# Substitutions in a minibinder against an MDGA2-like protein

The surface in question consists of two patches of beta strand and their adjoining loops on MAM domain-containing glycosylphosphatidylinositol anchor protein 2-like, from Clupeocephala. A 76-residue minibinder with three helices lies across both. Every structure and binding outcome here is a computer prediction, and nothing has been tested at the bench.

Target sequence: MDLDEPVVTVHQSIGEAKEQFYYERTVFLRCVANSNPPIRYSWYRGRDVLSQGSDKGVEIYEPFFTQGETKILKLKNLRPKDYANYSCIASVRNVCAIADRRVVFRLTNKTAPASIKLLVEDPIVVNPGQTVSLVCITTAGEPAPSLAWTSGSGSLPEKSLMKEGVLTLPAIASEDTGVYSCIASNNVGNPAKKSTTIIVRGPLHLHFS

Starting binder: QLYKYLFGSGGKDPQLGENYFFMAEDALEEAREEKDPERRRELLENARLYIPVVRNFNEEVARELYRRLEELEAAQ

Backbone model:
């Protein structure tokens, strides 16, 4: 009976509001933890337990990829009172040695969508064997956005290293030629995207500078 | 458990894969119920931007997300 103590976090996704007086925003809250055995989740708004249909704007459902009792809290047509403290209680069923874990998340309307800047040239022309670093930084976003890099041709090369907005491609090869994009999102409004092109010269195309 | 298995290999930060997977799922779910065609299209376009990030971590999961996206686009 080896049980990992759960570490619980809440993820938020937000649809963009059109007008403040319409309150048509949708928010998804996920309570996420790793545990064996599986965790059962309960949702509260303040002191009130939430269940499917607690009011017209509350839905609770299971996500596609999480088999079992994981539940997503979906809040539709947000009203001013919905910007409150929410609690997720994670329980490891039938194991008295592990206490329930509680995480409080404050839902706020003080948010801003992501904005980014690339600190690289476009295009970047290199010879085979060089190491290329692509740098992306956030310039706006509340909460702080997550930065990621993608390749236009598919998955990033296996050799690539990606950390905190920096994509490093060591020992660059001709097959690494292509468009690379920095994506940033904080679940507020639309993601930000900016791209650059890496051009790797062939062995017979040495430049003259 | 399950999310760690899906995104946690090869020295990559699995939290990043999970974050973008959740954002893609949420965009698809919101789009499924969205009645405004312009808003629905924006949500589907956002999902299309998130899925390539998920693909860096798990190509099979990304393929399934693309399938769902295409079904929603066809239903329009």
């Amino acid at each position: 009976m080896d049980l990992d103590e759960p570490v619980v976090t809440v993820h938020q996704s937000i649809g963009e509001a059109k007008e403040q007086f319409y309150y048509e925003r949708t928010v998804f809250l996920r309570c996420v933890a790793n545990s064996n055995p599986p965790i059962r989740y309960s949702w509260y708004r303040g002191r009130d337990v939430l269940s499917q249909g607690s009011d017209k704007g509350v839905e609770i459902y299971e996500p596609f990829f999480t088999q079992g009792e994981t539940k997503i809290l979906k809040l539709k047509n947000l009203r001013p009172k919905d910007y409150a403290n929410y609690s997720c209680i994670a329980s490891v069923r039938n194991v008295c040695a592990i206490a329930d874990r509680r995480v409080v998340f404050r839902l706020t309307n003080k948010t801003a969508p992501a904005s980014i800047k690339l600190l690289v040239e476009d295009p970047i022309v290199v010879n085979p064997g060089q190491t290329v670093s692509l740098v992306c930084i956030t310039t706006a976003g509340e909460p702080a956005p997550s930065l990621a890099w993608t390749s236009g041709s598919g998955s990033l090369p296996e050799k690539s290293l990606m950390k905190e907005g920096v994509l490093t491609l060591p020992a660059i090869a001709s097959e690494d030629t292509g468009v690379y994009s920095c994506i940033a999102s904080n679940n507020v409004g639309n993601p930000a995207k900016k791209s650059t092109t890496i051009i790797v010269r062939g062995p017979l195309h040495l430049h003259f500078s | 458990q399950l999310y760690k298995y899906l995104f946690g290999s090869g020295g990559k930060d699995p939290q990043l894969g999970e974050n973008y997977f959740f954002m893609a799922e949420d965009a698809l779910e919101e789009a499924r119920e969205e009645k405004d065609p312009e808003r629905r299209r924006e949500l589907l376009e956002n999902a299309r931007l998130y899925i390539p990030v998920v693909r860096n971590f798990n190509e099979e999961v990304a393929r399934e997300l693309y399938r769902r996206l295409e079904e929603l686009e066809a239903a329009q």

One patch offers aromatic and charged side chains, including target F28, R30, F65 and K74, mainly to helix 1. The other, around target A148, I183 and S185, meets helices 1 and 2. Substitutions always refer to the binder, and each variant is built on and compared with the current lead, initially the starting design.

## Y20L and E30G

The Y20L/E30G variant looks like a large step backward in predicted binding, and no reliable pose emerges. In the lead, binder Y20 lies against target S146, A148, I183 and S185 and hydrogen-bonds to the backbone there, while binder E30 touches target T26 and F28. Leucine gives up the flat ring, and glycine both removes a side chain and tends to weaken a helix. Either could be responsible.

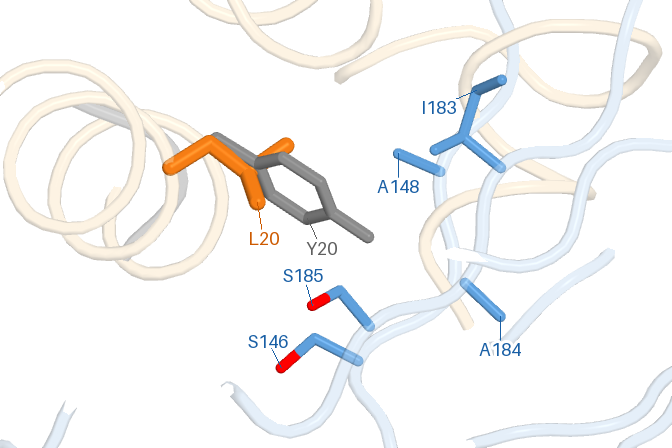
Y20L overlaid on the lead's pose near target S146, A148, I183 and S185, with the old side chain gray, the new one orange and target residues blue. Here and below, any dashes link polar atoms that lie close in one sampled model; the text counts only contacts that most of the models share.

## R55A

With R55A, predicted binding goes down sharply, and the binder finds no convincing placement. Binder R55, in helix 2, rests on target G154 and hydrogen-bonds through its backbone to target S155. Alanine could keep that bond, so the contacts hardly explain so large a loss. A longer polar side chain may suit this loop edge better.

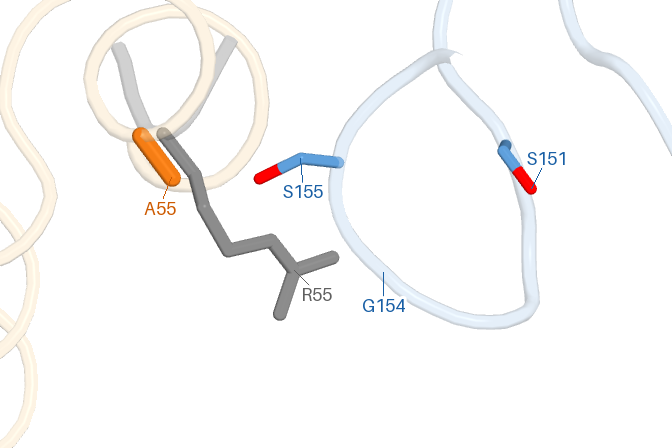
R55A overlaid on the lead's pose beside target S151, G154 and S155.

## Q1K, F21E and P52A

For Q1K/F21E/P52A, we'd expect much weaker binding than the current lead's, with no dependable pose. Binder Q1 only grazes target N34, binder F21 packs against target F65, and binder P52 meets target T150. Putting a carboxylate in place of an aromatic partner is the obvious suspect, but the three substitutions cannot be separated.

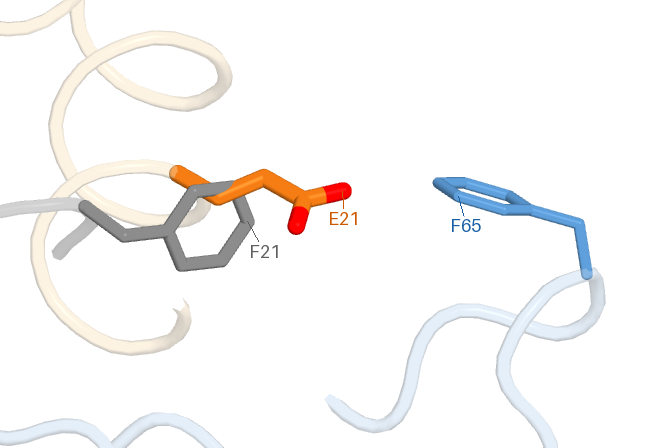
F21E and target F65.

## D26N

Consider D26N, which worsens predicted binding. Binder D26, in helix 1, touches target F28 and forms a salt bridge with target R30, whereas asparagine holds no lasting contact. Binder R55 picks up a hydrogen bond to the target G154 backbone, but binder N46 loses its packing on target N190. Since aspartate and asparagine are nearly the same size, the charge is probably what counts.

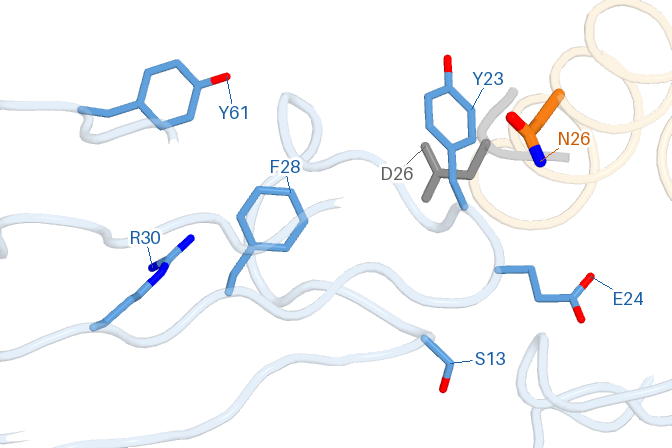
D26N with nearby target residues, including F28, R30 and Y61.

## N56F

The N56F variant looks like a step backward in the model. Binder N56, at the end of helix 2, hydrogen-bonds to the backbone of target W149 and L156. Phenylalanine lies against target L156, S160 and M162 but cannot make those bonds, and binder Y20, N46 and L49 each lose some packing. The extra hydrophobic surface apparently fails to pay for leaving backbone groups without a partner.

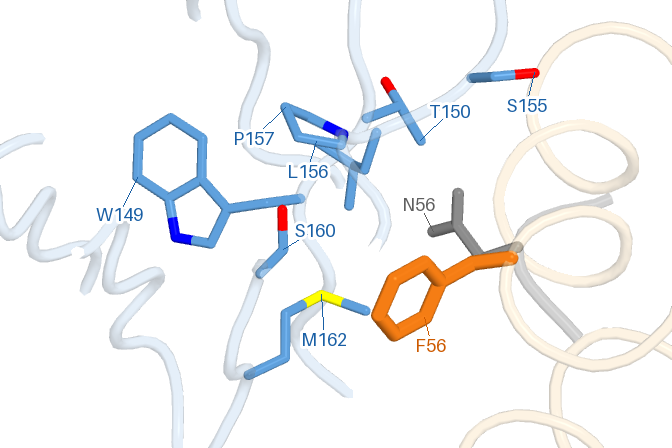
N56F among target W149, L156, S160 and M162.

## Y3K

On making Y3K, computed binding drops. Binder Y3, in the N-terminal loop, rests on target T66, while lysine lies against target F64 and F65 in a shifted pose. Binder Y20 loses its hydrogen bond to target I183, and binder D26 and N46 lose packing. The cost may therefore lie in how the whole binder sits.

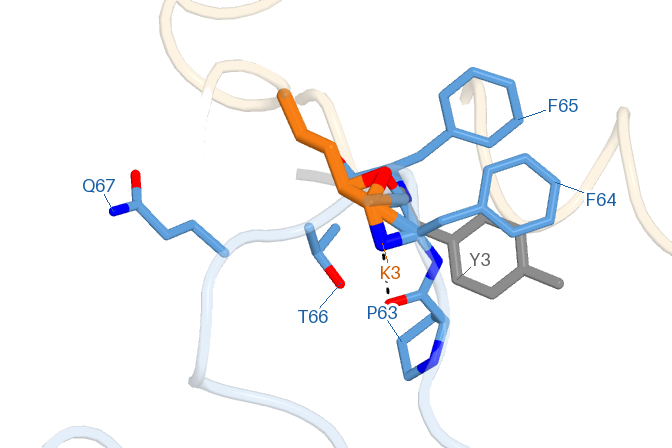
Y3K near target F64, F65 and T66, with the old binder overlaid on the new pose.

## K4N, F22I and M23I

For K4N/F22I/M23I, the expectation is far weaker binding, and the model settles on no trustworthy pose. Binder K4 has no stable target contact, but binder F22 lies on target R30 and binder M23 on target S185 and N187. Two adjacent beta-branched isoleucines could strain helix 1 and reach these partners poorly, though no substitution is tested alone.

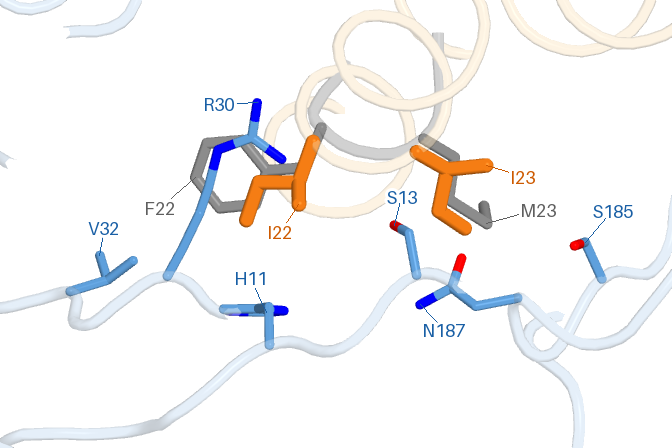
F22I and M23I overlaid on the lead's pose near target R30, S185 and N187.

## Y50D and V61F

Take Y50D with V61F, a pair that greatly worsens predicted binding and leaves the pose uncertain. Binder Y50, in helix 2, hydrogen-bonds to target S185 and covers target P191, and a short, charged aspartate is unlikely to do both. Binder V61, in helix 3, makes no regular target contact, but a bulky ring there could disturb the binder's own fold.

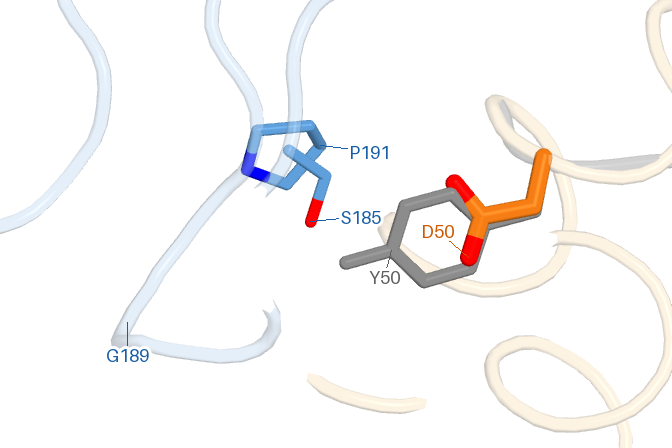
Y50D overlaid on the lead's pose beside target S185, G189 and P191.

## Y20K and E29D

Y20K/E29D looks like a major setback in the prediction, again without a credible pose. Lysine puts a flexible, charged chain where the ring of binder Y20 covers target A148 and I183. Aspartate shortens binder E29, which touches target F28 and Y61 and pairs with target K74. Both variants lacking a ring at position 20 fare badly, although each carries a second substitution.

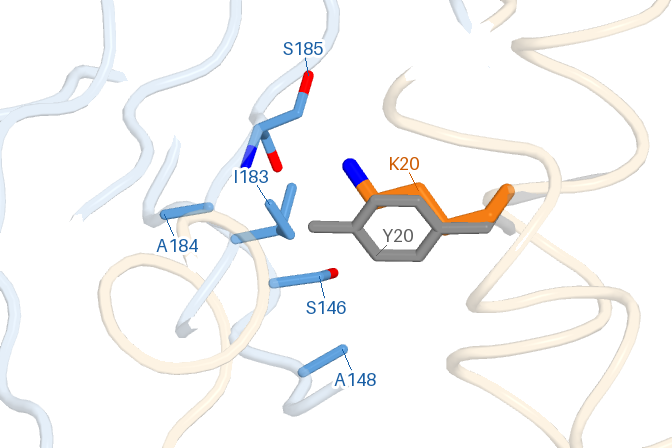
Y20K overlaid on the lead's pose near target S146, A148, I183 and S185.

## P52E, R55Q and E59K

With P52E, R55Q and E59K together, predicted binding goes up, and this variant becomes the current lead. Binder E52 only brushes target T150 and I183, where proline packed on T150. Binder Q55 hydrogen-bonds to the backbone of target G154, and binder K59 skims target S155, to which glutamate had been hydrogen-bonded.

Elsewhere, binder G11 gains a backbone-to-backbone hydrogen bond with target M162, binder L2 meets target N34, and binder L49 leaves target P191. No one substitution can claim the gain from this comparison, but position 55 evidently need not be arginine.

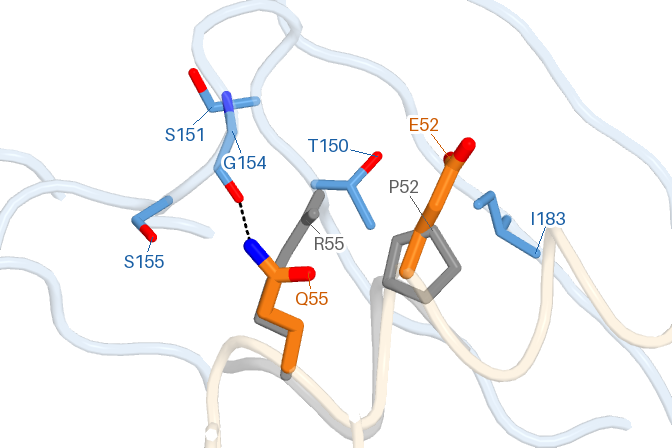
R55Q and P52E with target T150, G154, S155 and I183.

## E52P

For the E52P reversion, we'd expect binding far weaker than the current lead's. Proline regains its packing on target T150, but the pose moves. Binder E18 gains a salt bridge to target R30 and binder L49 returns to target P191, while binder L2, F21 and F22 lose their packing on target N34, F65 and R30, respectively.

This isolates position 52: alongside Q55 and K59, glutamate is favored despite touching less. Proline lacks a backbone NH, so its effect on the shape of helix 2 is a plausible cause.

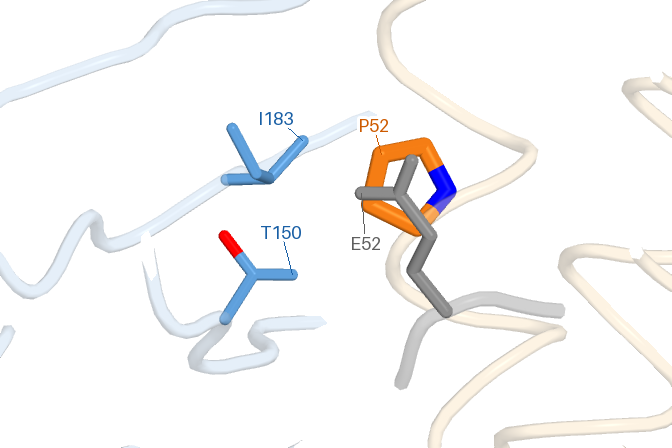
E52P beside target T150 and I183.

## L49F and V53N

Consider L49F with V53N, which severely worsens modelled binding and yields no reliable placement. In helix 2, binder L49 lies along target K193 and binder V53 nestles against target A148, T150 and I183. Asparagine brings a polar amide into that largely nonpolar spot, and phenylalanine may crowd the site next door. Their shares of the loss are unknown.

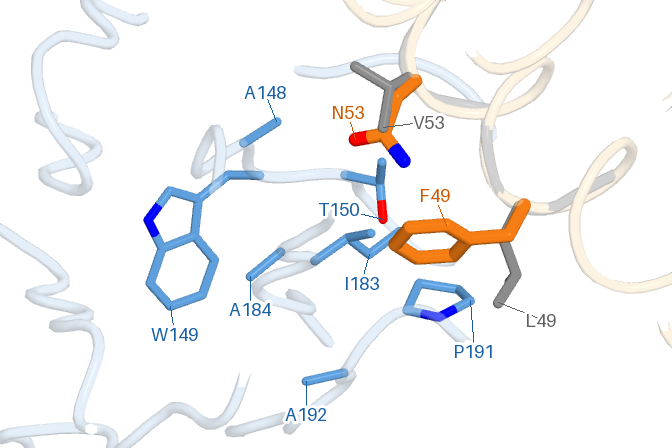
L49F and V53N overlaid on the lead's pose near target A148, T150, I183 and P191.

## L2F, E29K and R39K

Honestly, L2F/E29K/R39K looks like a wash in predicted binding, so the lead stays. None of the new side chains holds a target contact. Before, binder L2 touched target N34, binder R39 grazed target G15, and binder E29 met target F28 and K74. The pose shifts, and target R30 trades its salt bridge with binder E25 for one with binder E18, among other exchanges. These may offset the losses, and the E29 salt bridge appears dispensable.

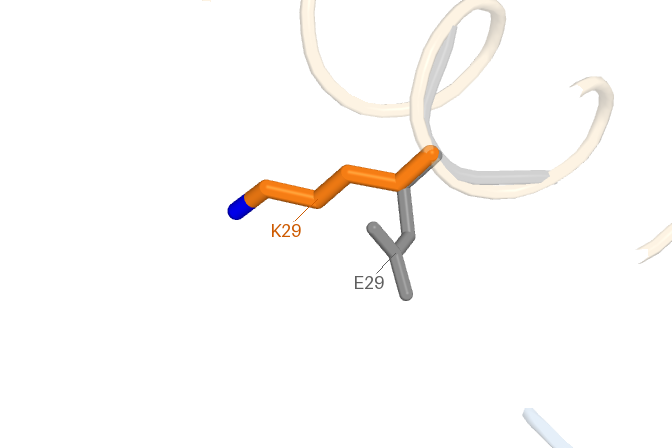
E29K with the old binder overlaid on the new pose and no target residue near enough to draw.

## Y20F

With Y20F, predicted binding rises, and the substitution is carried forward. Binder F20 keeps the packing on target S146, A148 and I183, while giving up tyrosine's backbone hydrogen bonds and its contact with target S185. Binder F22 also leaves target V32. Only a hydroxyl is removed, so its bonds perhaps never repaid the cost of burying it. Together with the leucine and lysine variants, this suggests that the ring is what the site favors.

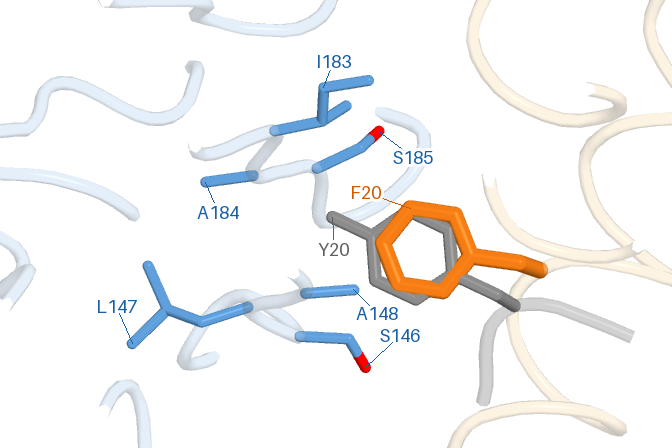
Y20F against target S146, A148 and I183.

## E29L and R32F

For E29L/R32F, we'd expect stronger binding than the current lead's, and both substitutions are kept. In the Y20F lead, neither binder E29 nor R32 maintains a target contact. Now binder L29 packs against target P63, F64, F65 and I72, and binder F32 against target F64. Binder L2 also gains target V32, and binder E30 gains target F28. Covering this hydrophobic patch with nonpolar side chains from successive helical turns probably explains the gain, which belongs to the pair.

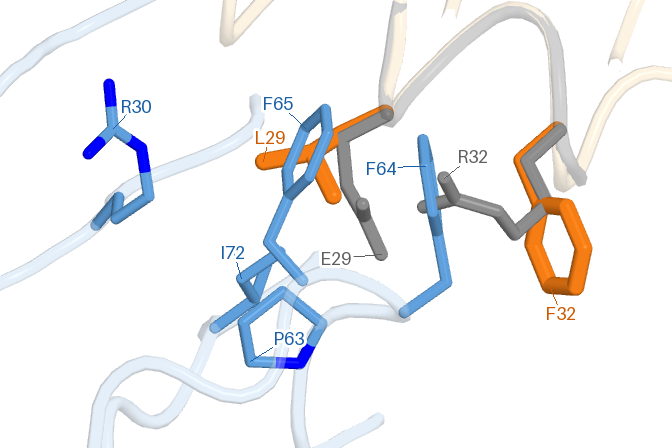
E29L and R32F near target P63, F64, F65 and I72, with the old binder overlaid on the new pose.

## What the predictions favor

The best design carries Y20F, E29L, R32F, P52E, R55Q and E59K. Its interface is modelled with confidence, and its predicted binding is far better than the starting design's.

Final binder: QLYKYLFGSGGKDPQLGENFFFMAEDALLEAFEEKDPERRRELLENARLYIEVVQNFNKEVARELYRRLEELEAAQ

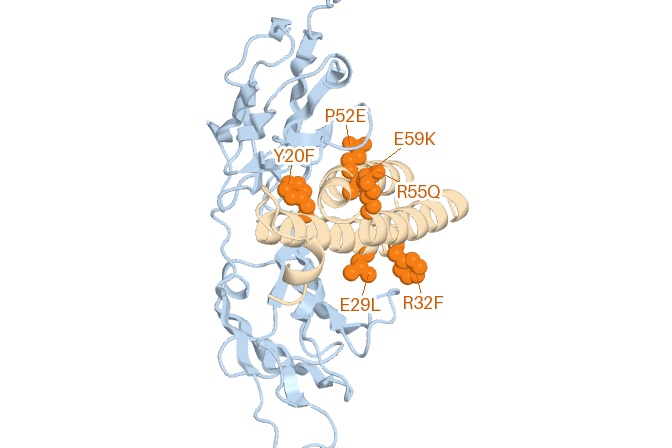
The final complex, with the target pale blue, the binder pale orange and side chains that differ from the start as orange spheres.

The predictions favor two hydrophobic anchors. One is phenylalanine at binder position 20 over target S146, A148 and I183, flanked by binder L49, Y50 and V53, whose individual importance is less certain. The other is binder L29 with F32 on the patch around target F64 and F65.

Polar side chains are favored where they have specific partners: an acid at binder position 26 for target R30, and asparagine at 56 for the backbone of target L156. Tyrosine is preferred to lysine at binder position 3.

The things to avoid are proline at binder position 52, alanine at 55, a neutral amide at 26 and phenylalanine at 56. Replacing the ring at 20, or putting polar residues at 50 or 53, also looks risky, though that evidence comes only from combined substitutions.